Student: Which surface of the target does this binder cover? The target is a GrlR family regulatory protein from Cognatishimia, and the design is a 91-residue minibinder.

Target sequence: MAHPTDGYYEVNFASNVGNVGAGKLTMKDLTISGVDVGFLYDGAFQELKDDEYTGHVELRQHNKDMESVFGDFQTYKLMLKGQIRDGKAELSATMVGQEDLSLSVQMSRVSTHRRPRGF

Starting binder: SKKFKIKIDEDADEEVEADQIIEYIFKRFGVSNPKELVRKIREEMPGDGAAELSDETVLALFLIKYVGIKDLDLIMFVVERYEELEEEEEQ

Co-folded model of the target and the binder:
Amino acid sequence: MAHPTDGYYEVNFASNVGNVGAGKLTMKDLTISGVDVGFLYDGAFQELKDDEYTGHVELRQHNKDMESVFGDFQTYKLMLKGQIRDGKAELSATMVGQEDLSLSVQMSRVSTHRRPRGF
Amino acid sequence: SKKFKIKIDEDADEEVEADQIIEYIFKRFGVSNPKELVRKIREEMPGDGAAELSDETVLALFLIKYVGIKDLDLIMFVVERYEELEEEEEQ
Repeated sequence: MAHPTDGYYEVNFASNVGNVGAGKLTMKDLTISGVDVGFLYDGAFQELKDDEYTGHVELRQHNKDMESVFGDFQTYKLMLKGQIRDGKAELSATMVGQEDLSLSVQMSRVSTHRRPRGF
Repeated sequence: SKKFKIKIDEDADEEVEADQIIEYIFKRFGVSNPKELVRKIREEMPGDGAAELSDETVLALFLIKYVGIKDLDLIMFVVERYEELEEEEEQ
């Protein structure tokens, strides 16, 4: 069964230490898989109510020449919360184990690239 | 580590490129089942910590490190195509 959040998203994020970044991800049945120029994203969301979500995402460096928006981290986890509605997300995130590191995260579903089922 | 050489039509749009890439990967591993594909991919990456990652993220890592794709949209189009094939297999 398709979840209303399923799709391909562009992601923009800004850390509280002044750095910004962008990436791409897919969401299917509340799981996410994604990539940016430096990191892989692997995680999932849990639906609360009324388009509110919580999530946990692991980030894993794939390019040693690219630092995290938080600095010199190779692997870390984020706890996310916020709203996902009509293919738009506004989320806040904090790094697990370092609560003073936070992100604002915006996601937008791009126009559909998915093929009709049965082809 | 082995490197994969993929012949694709670089003039095609990225969705057509992604179809060609996933088709070549299936053919190279000699499998037609998406779950078998990712299982074989994990065997190629024993030291990369792939056992902890989802199937989709394992595919993305493989495309980056072993196939050498740098285009983020292309990587995600291949992952999306994989997800479609997996869903078809589970019907």

Tutor: It covers a face of strands and adjoining loops. Binder helix 3 and the preceding loop meet target Ser33, Leu40, Asp42 and Arg60, while helix 4 crosses target Tyr8, Lys24 and Val35. All structures and outcomes here are computed predictions, with nothing measured in a lab. Each candidate mutates the current lead, initially the starting binder.

Student: Binder Thr57 hydrogen-bonds to target Ser33, Asp42 and the Tyr41 backbone. What does Thr57 to Phe do?

Tutor: Predicted binding is far weaker. The ring rests against target Leu40, Tyr41 and Asp42, but those hydrogen bonds vanish. The site probably needs a small side chain with a hydroxyl.

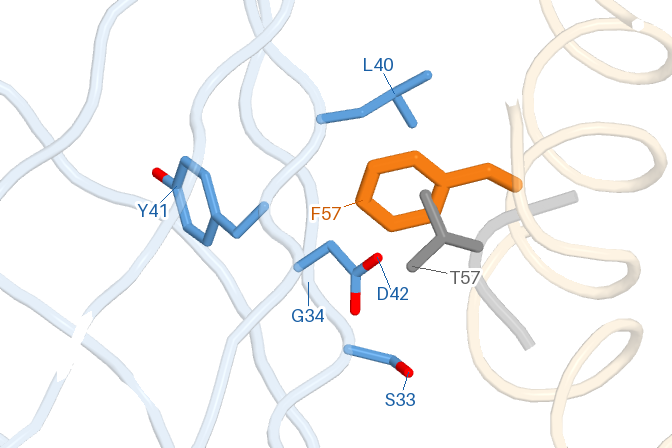
Thr57 to Phe near target Ser33, Tyr41 and Asp42, with the old side chain gray, the new one orange and target residues blue. These views use one predicted model apiece and draw its polar contacts as dashes; the text goes by what most predictions agree on, which may be fewer bonds.

Student: And Phe77 to Tyr, where helix 4 touches target Tyr8?

Tutor: Predicted binding hardly changes. Tyrosine instead meets target Pro116 and Phe119 and hydrogen-bonds to Arg115. The binder loop loses its backbone bonds to target Arg60, perhaps cancelling the gain.

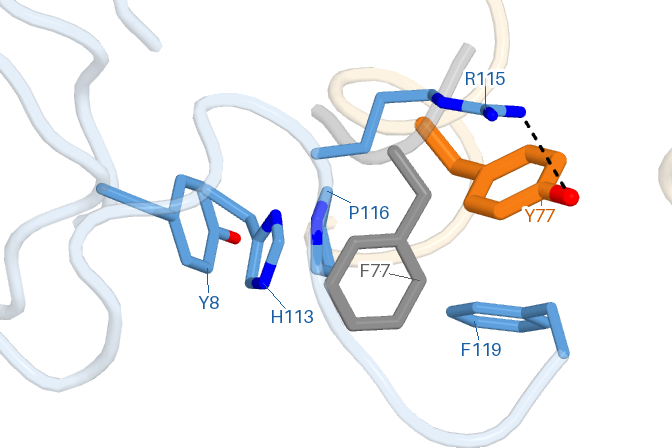
Phe77 to Tyr, with target Tyr8, Arg115, Pro116 and Phe119.

Student: What about Leu61 to Glu, Leu72 to Asp, Glu83 to Phe and Glu84 to Trp? The leucines cover target Leu40, Val35 and Asp36, Glu83 bonds to target Thr26, and Glu84 has no steady partner.

Tutor: They are expected to hurt badly. Binder Trp84 reaches target Arg114 and Arg115, but Phe83 loses the Thr26 bond. Placing acids against hydrophobic residues is a plausible cost.

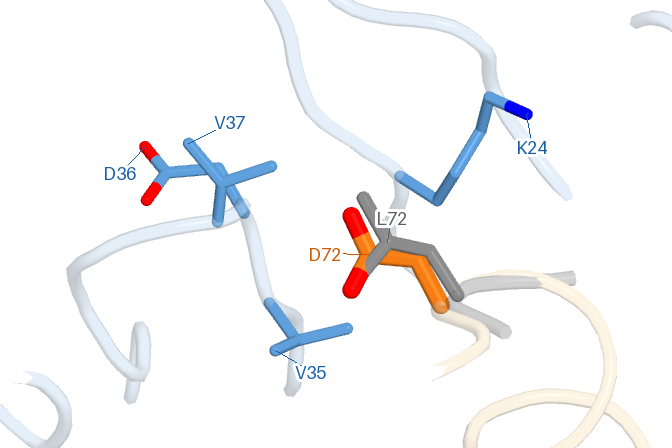
Leu72 to Asp, with target Val35 and Asp36.

Student: Binder Glu15, on a strand, grazes target His113. How does Glu15 to Asp fare?

Tutor: No real effect is expected. The shorter acid touches target Arg114, apparently a minor adjustment at the rim.

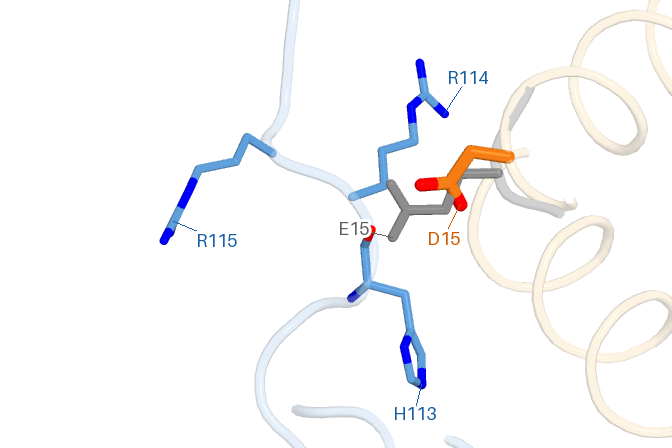
Glu15 to Asp beside target His113, Arg114 and Arg115.

Student: Take Leu61 to Phe, Leu72 to Ile, Val79 to Phe and Glu80 to Asp. The leucines sit on target Leu40 and Val35, and the other two brush target Thr26.

Tutor: Predicted binding is much weaker. Binder Phe61 adds target Arg60 and His62, and binder Phe79 meets target Ser33, but the binder shifts and its Thr57 loses a backbone bond. The added bulk may unseat it.

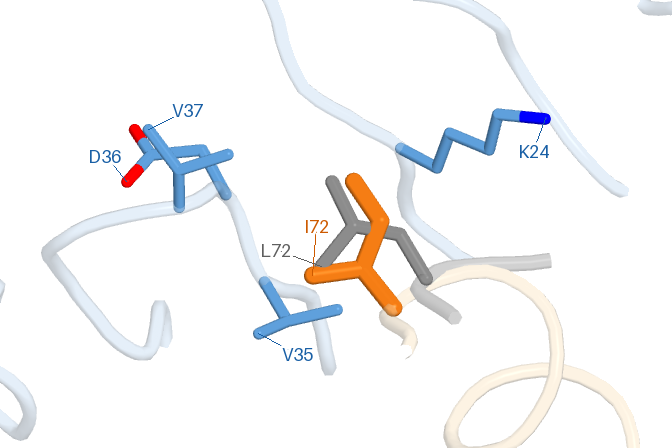
Leu72 to Ile near target Val35 and Asp36.

Student: What of Asp19 to Glu, Leu61 to Lys, Asp73 to Tyr and Glu83 to Phe? In order, the originals skim target Arg115, cover Leu40, pair with Lys24 and bond to Thr26.

Tutor: This set is expected to hurt greatly. The binder cannot be placed reliably, so there are no contacts to explain why.

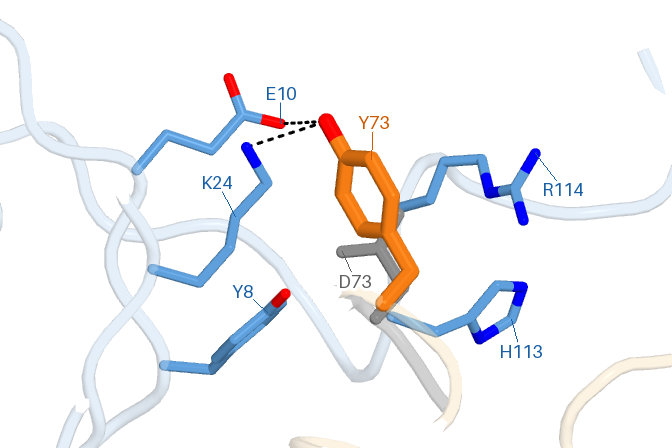
Asp73 to Tyr, with target Tyr8, Glu10 and Lys24.

Student: Does Phe77 to Leu matter, given that ring's contact with target Tyr8?

Tutor: Predicted binding stays about level. Leucine only grazes target His113, which suggests the ring contributes little in this lead.

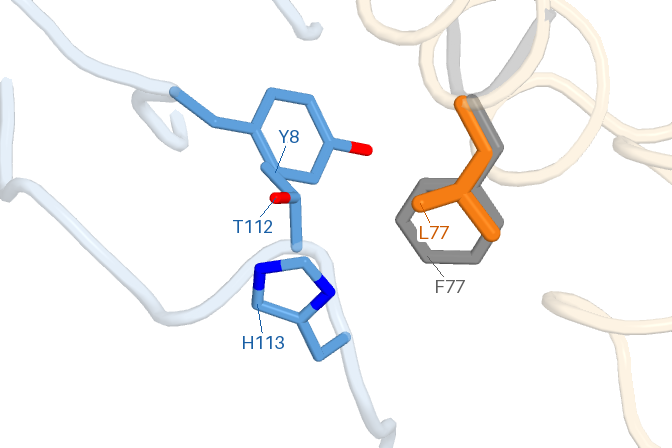
Phe77 to Leu near target Tyr8 and His113.

Student: Consider Asp48 to Gly, Leu53 to Ile, Ala60 to Lys and Arg81 to Gly. The first two contact target Arg60, Ala60 brushes target Leu40, and Arg81 lacks a steady partner.

Tutor: The expected effect is about neutral. The binder shifts and its loop lets go of target Arg60, while binder Lys60 bonds to target Ser33 and the Gly34 and Tyr41 backbones. Those gains may offset the losses.

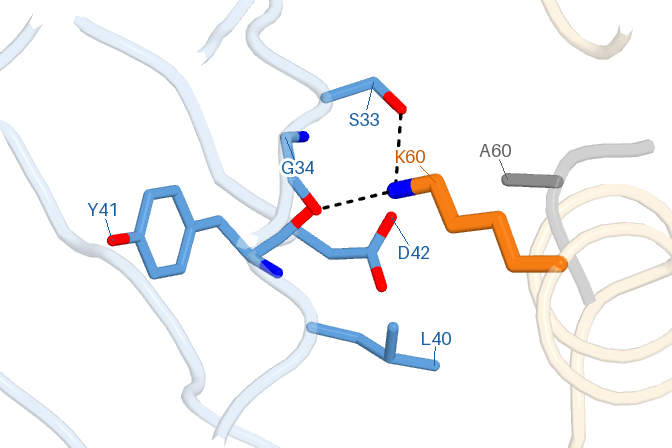
Ala60 to Lys, with target Ser33, Gly34 and Tyr41.

Student: Binder Asp73 hydrogen-bonds to target Tyr8 and forms a salt bridge with Lys24. What happens with Asp73 to Trp?

Tutor: Much weaker binding is predicted. Tryptophan lies against target Glu10, Lys24 and Val110 without either polar link. Such a large ring probably suits this charged patch poorly.

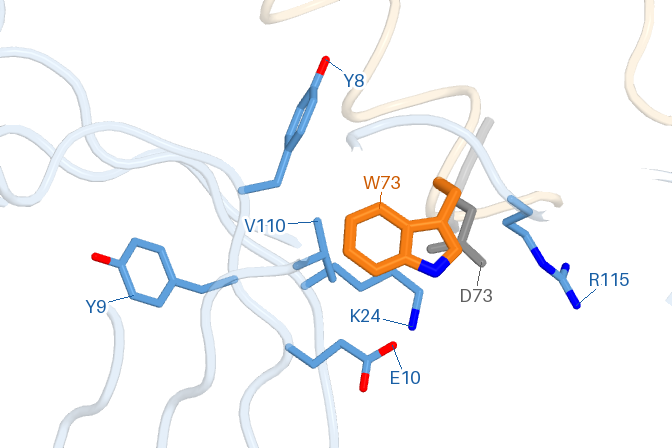
Asp73 to Trp among target Tyr8, Glu10, Lys24 and Val110.

Student: And Leu72 to Asp alone, against target Val35 and Asp36?

Tutor: It is expected to hurt severely. Aspartate keeps only the Val35 contact. It likely covers that valine poorly and repels target Asp36, which could also explain the earlier combination containing it.

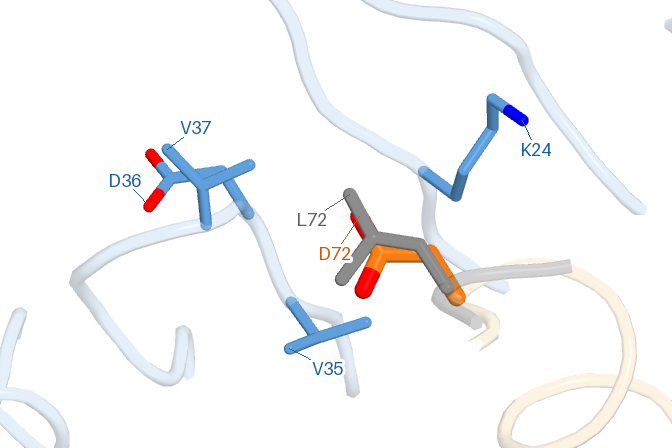
Leu72 to Asp beside target Val35, Asp36 and Val37.

Student: How about Glu56 to Arg, Lys65 to His, Leu72 to Phe and Glu80 to Lys? Leu72 covers target Val35, while the others lightly touch target Ser33, His62 and Tyr8, respectively.

Tutor: Predicted binding is far weaker. Binder Arg56 bonds to target Thr31 and binder Phe72 reaches target Val37, yet the binder moves and loses a bond to target Arg60. The contacts single out no culprit.

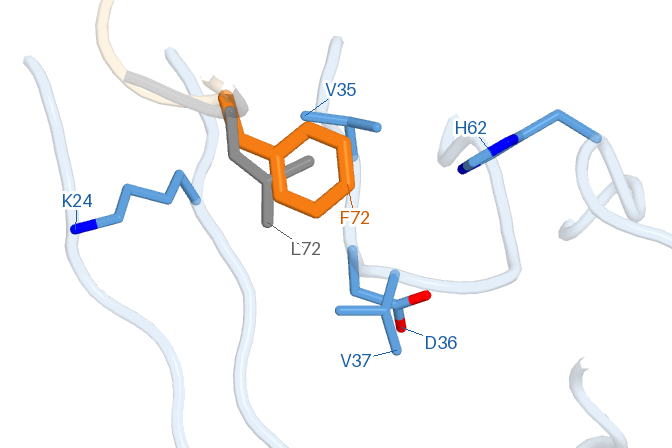
Leu72 to Phe, with target Val35, Asp36 and Val37.

Student: Then Asp19 to Asn, Glu56 to Asp, Leu72 to Thr and Arg81 to Lys? Only Leu72, on target Val35 and Asp36, makes substantial contact.

Tutor: Little change in binding is predicted. Threonine keeps both contacts, perhaps because it is uncharged and offers a methyl group.

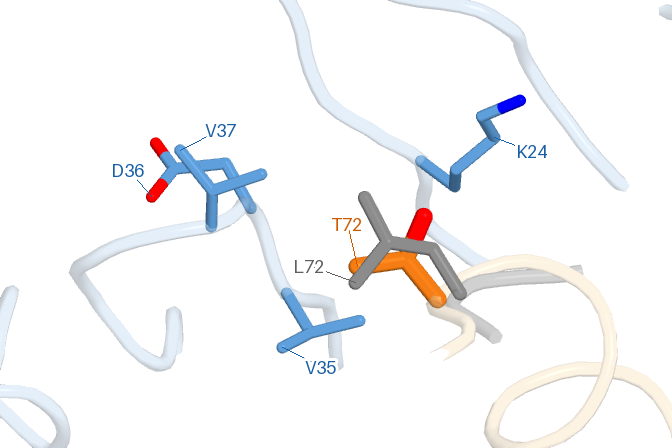
Leu72 to Thr near target Val35 and Asp36.

Student: What does Arg81 to Glu do, at a helix 4 position with no steady target contact?

Tutor: Predicted binding is stronger, and this candidate becomes the current lead. Glutamate forms a salt bridge with target Arg115, and binder Asp73 and Phe77 gain target Phe119. Reversing the charge probably draws in the target's arginine-rich tail.

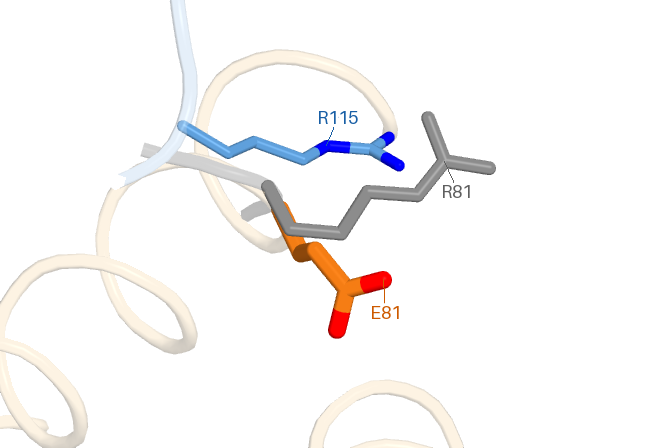
Arg81 to Glu, with target Arg115.

Student: From that lead, what about Ala50 to Arg, Leu61 to Ile, Asp73 to Glu and Glu87 to Leu? In order, the originals graze target Arg60, cover Leu40, and pair with Lys24 and Lys28.

Tutor: They are expected to hurt considerably. Binder Glu73 keeps its salt bridge, but Leu87 cannot, and hydrogen bonds to target Tyr8 and Arg60 disappear. These polar losses may add up.

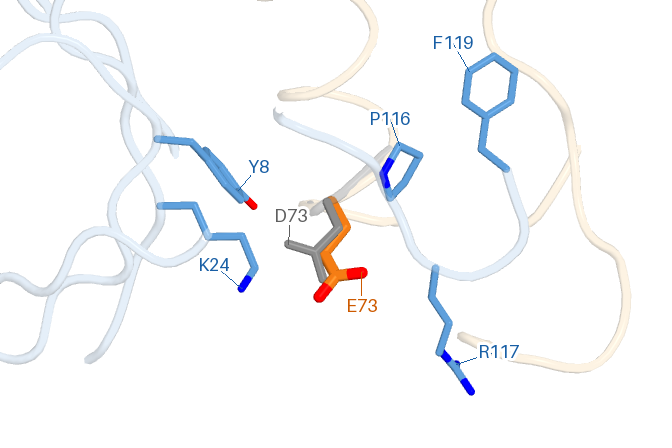
Asp73 to Glu near target Tyr8, Lys24 and Phe119.

Student: Take Glu52 to Asp, Ser54 to Asn, Glu56 to Lys and Asp73 to Thr. The originals respectively lie near target Glu58, bond to Asp42, brush Ser33, and hold Tyr8 and Lys24.

Tutor: Predicted binding is about the same. Binder Asn54 bonds to target Ile32, Ser33 and Asp42, possibly compensating as binder Thr73 nearly loses contact. The salt bridge at 73 therefore seems dispensable here.

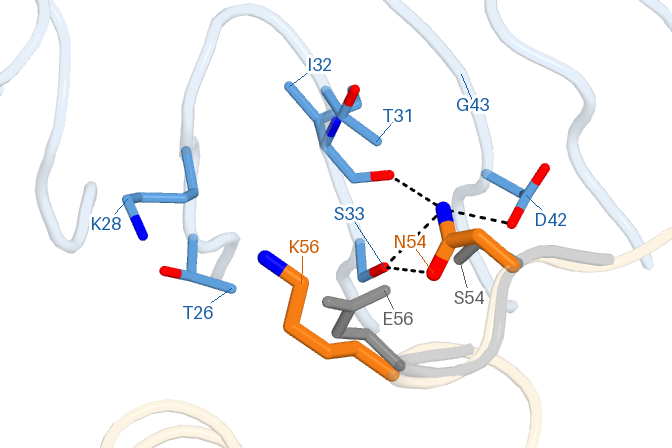
Ser54 to Asn and Glu56 to Lys, with target Thr26, Ser33 and Asp42.

Student: And Ala18 to Lys, Glu52 to Lys, Ser54 to Thr and Phe77 to Val? Ala18 and Phe77 now touch target Phe119, Glu52 is near target Glu58, and Ser54 bonds to target Asp42.

Tutor: Far weaker binding is predicted. Binder Thr54 keeps its bonds, but Lys18 and Val77 both lose target Phe119. A looser hold on the tail may be responsible.

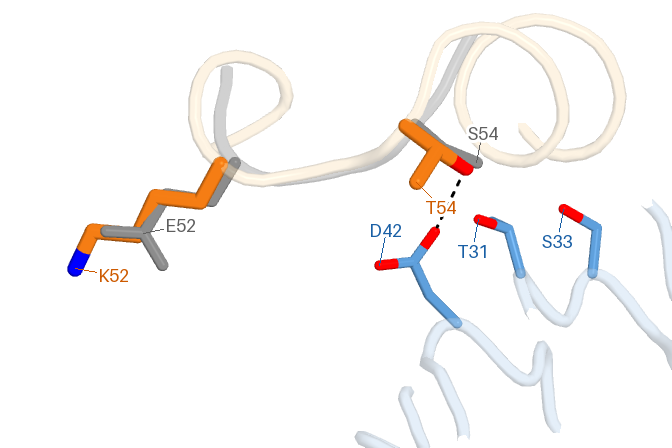
Ser54 to Thr and Glu52 to Lys, with target Thr31, Ser33 and Asp42.

Student: What of Thr57 to Lys, Leu72 to Tyr, Met76 to Tyr and Glu84 to Gln? In order, the originals bond to target Ser33 and Asp42, cover Val35, nestle between Tyr8 and Gly34, and pair with Arg115.

Tutor: This candidate is expected to hurt a great deal, and no dependable arrangement emerges. Crowding at binder positions 57 and 76 is plausible, but only a guess.

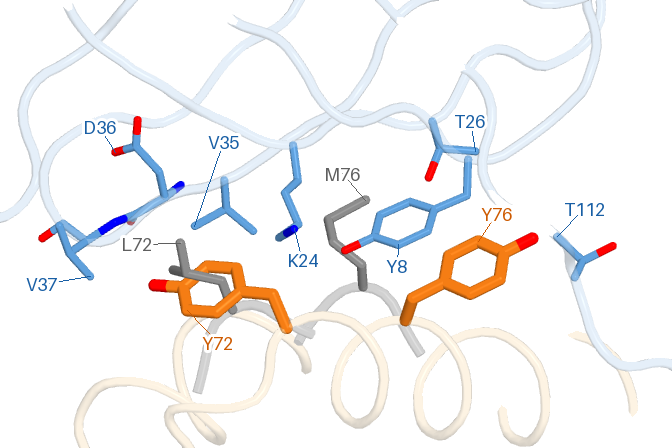
Met76 to Tyr and Leu72 to Tyr, with target Tyr8, Thr26 and Val35.

Student: Binder Leu74 leans on target Phe119. What about Leu74 to Met?

Tutor: Predicted binding is weaker. Methionine finds no steady partner, and binder Phe4 and Ala18 lose Phe119 too. Leucine seems to complete a hydrophobic seat for that ring.

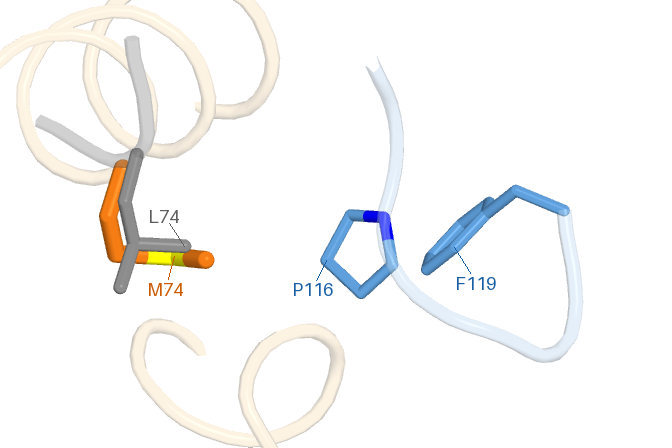
Leu74 to Met beside target Pro116 and Phe119.

Student: How do Leu72 to Tyr, Asp73 to Glu, Glu80 to Gln and Glu84 to Ala fare? The originals respectively cover target Val35 and Asp36, hold Tyr8 and Lys24, bond to Thr26, and pair with Arg115.

Tutor: Together they are expected to help, making this the current lead. Binder Tyr72 extends onto target Gly23, Lys24 and Val37, and binder Gln80 hydrogen-bonds to target Tyr8, Ser111 and the Arg114 backbone. Binder Glu73 and Ala84 stay in contact without salt bridges. Broader packing and new hydrogen bonds may outweigh those losses, though no single mutation can take the credit.

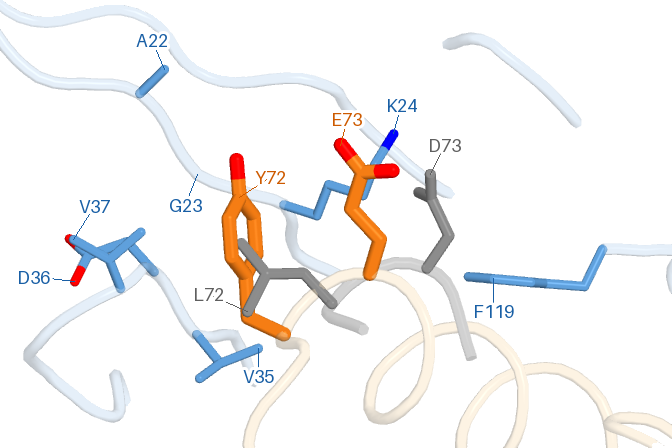
Leu72 to Tyr and Asp73 to Glu, with target Gly23, Lys24, Val35, Val37 and Phe119.

Student: Which design is best overall?

Tutor: That one, with stronger predicted binding than the start. It carries Leu72 to Tyr, Asp73 to Glu, Glu80 to Gln, Arg81 to Glu and Glu84 to Ala.

Final binder: SKKFKIKIDEDADEEVEADQIIEYIFKRFGVSNPKELVRKIREEMPGDGAAELSDETVLALFLIKYVGIKDYELIMFVVQEYEALEEEEEQ

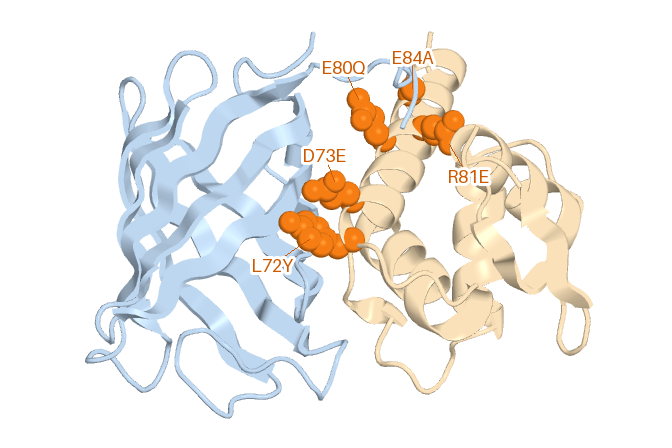
The final complex, with the target pale blue, the binder pale orange and side chains that differ from the start as orange spheres.

Student: So what does this target want from a binder?

Tutor: On helix 3, the predictions favor a small hydroxyl-bearing Thr57 at target Ser33 and Asp42, supported by a hydrogen-bonding residue at loop position 54. Binder Leu61 and Met76 cover the target's strands and look worth keeping, although their replacements appear only in combinations.

On helix 4, they favor an uncharged residue at 72 over target Val35, with Tyr72 and Gln80 in the best combination. For the target's tail, they favor an acid at binder position 81, and hydrophobic Leu74 and Phe77 against target Phe119.

They argue against a large ring at binder position 57 or 73, an acid at 72, and methionine at 74. Extra contacts alone are a poor guide, since several candidates gain some while their predicted binding becomes far weaker.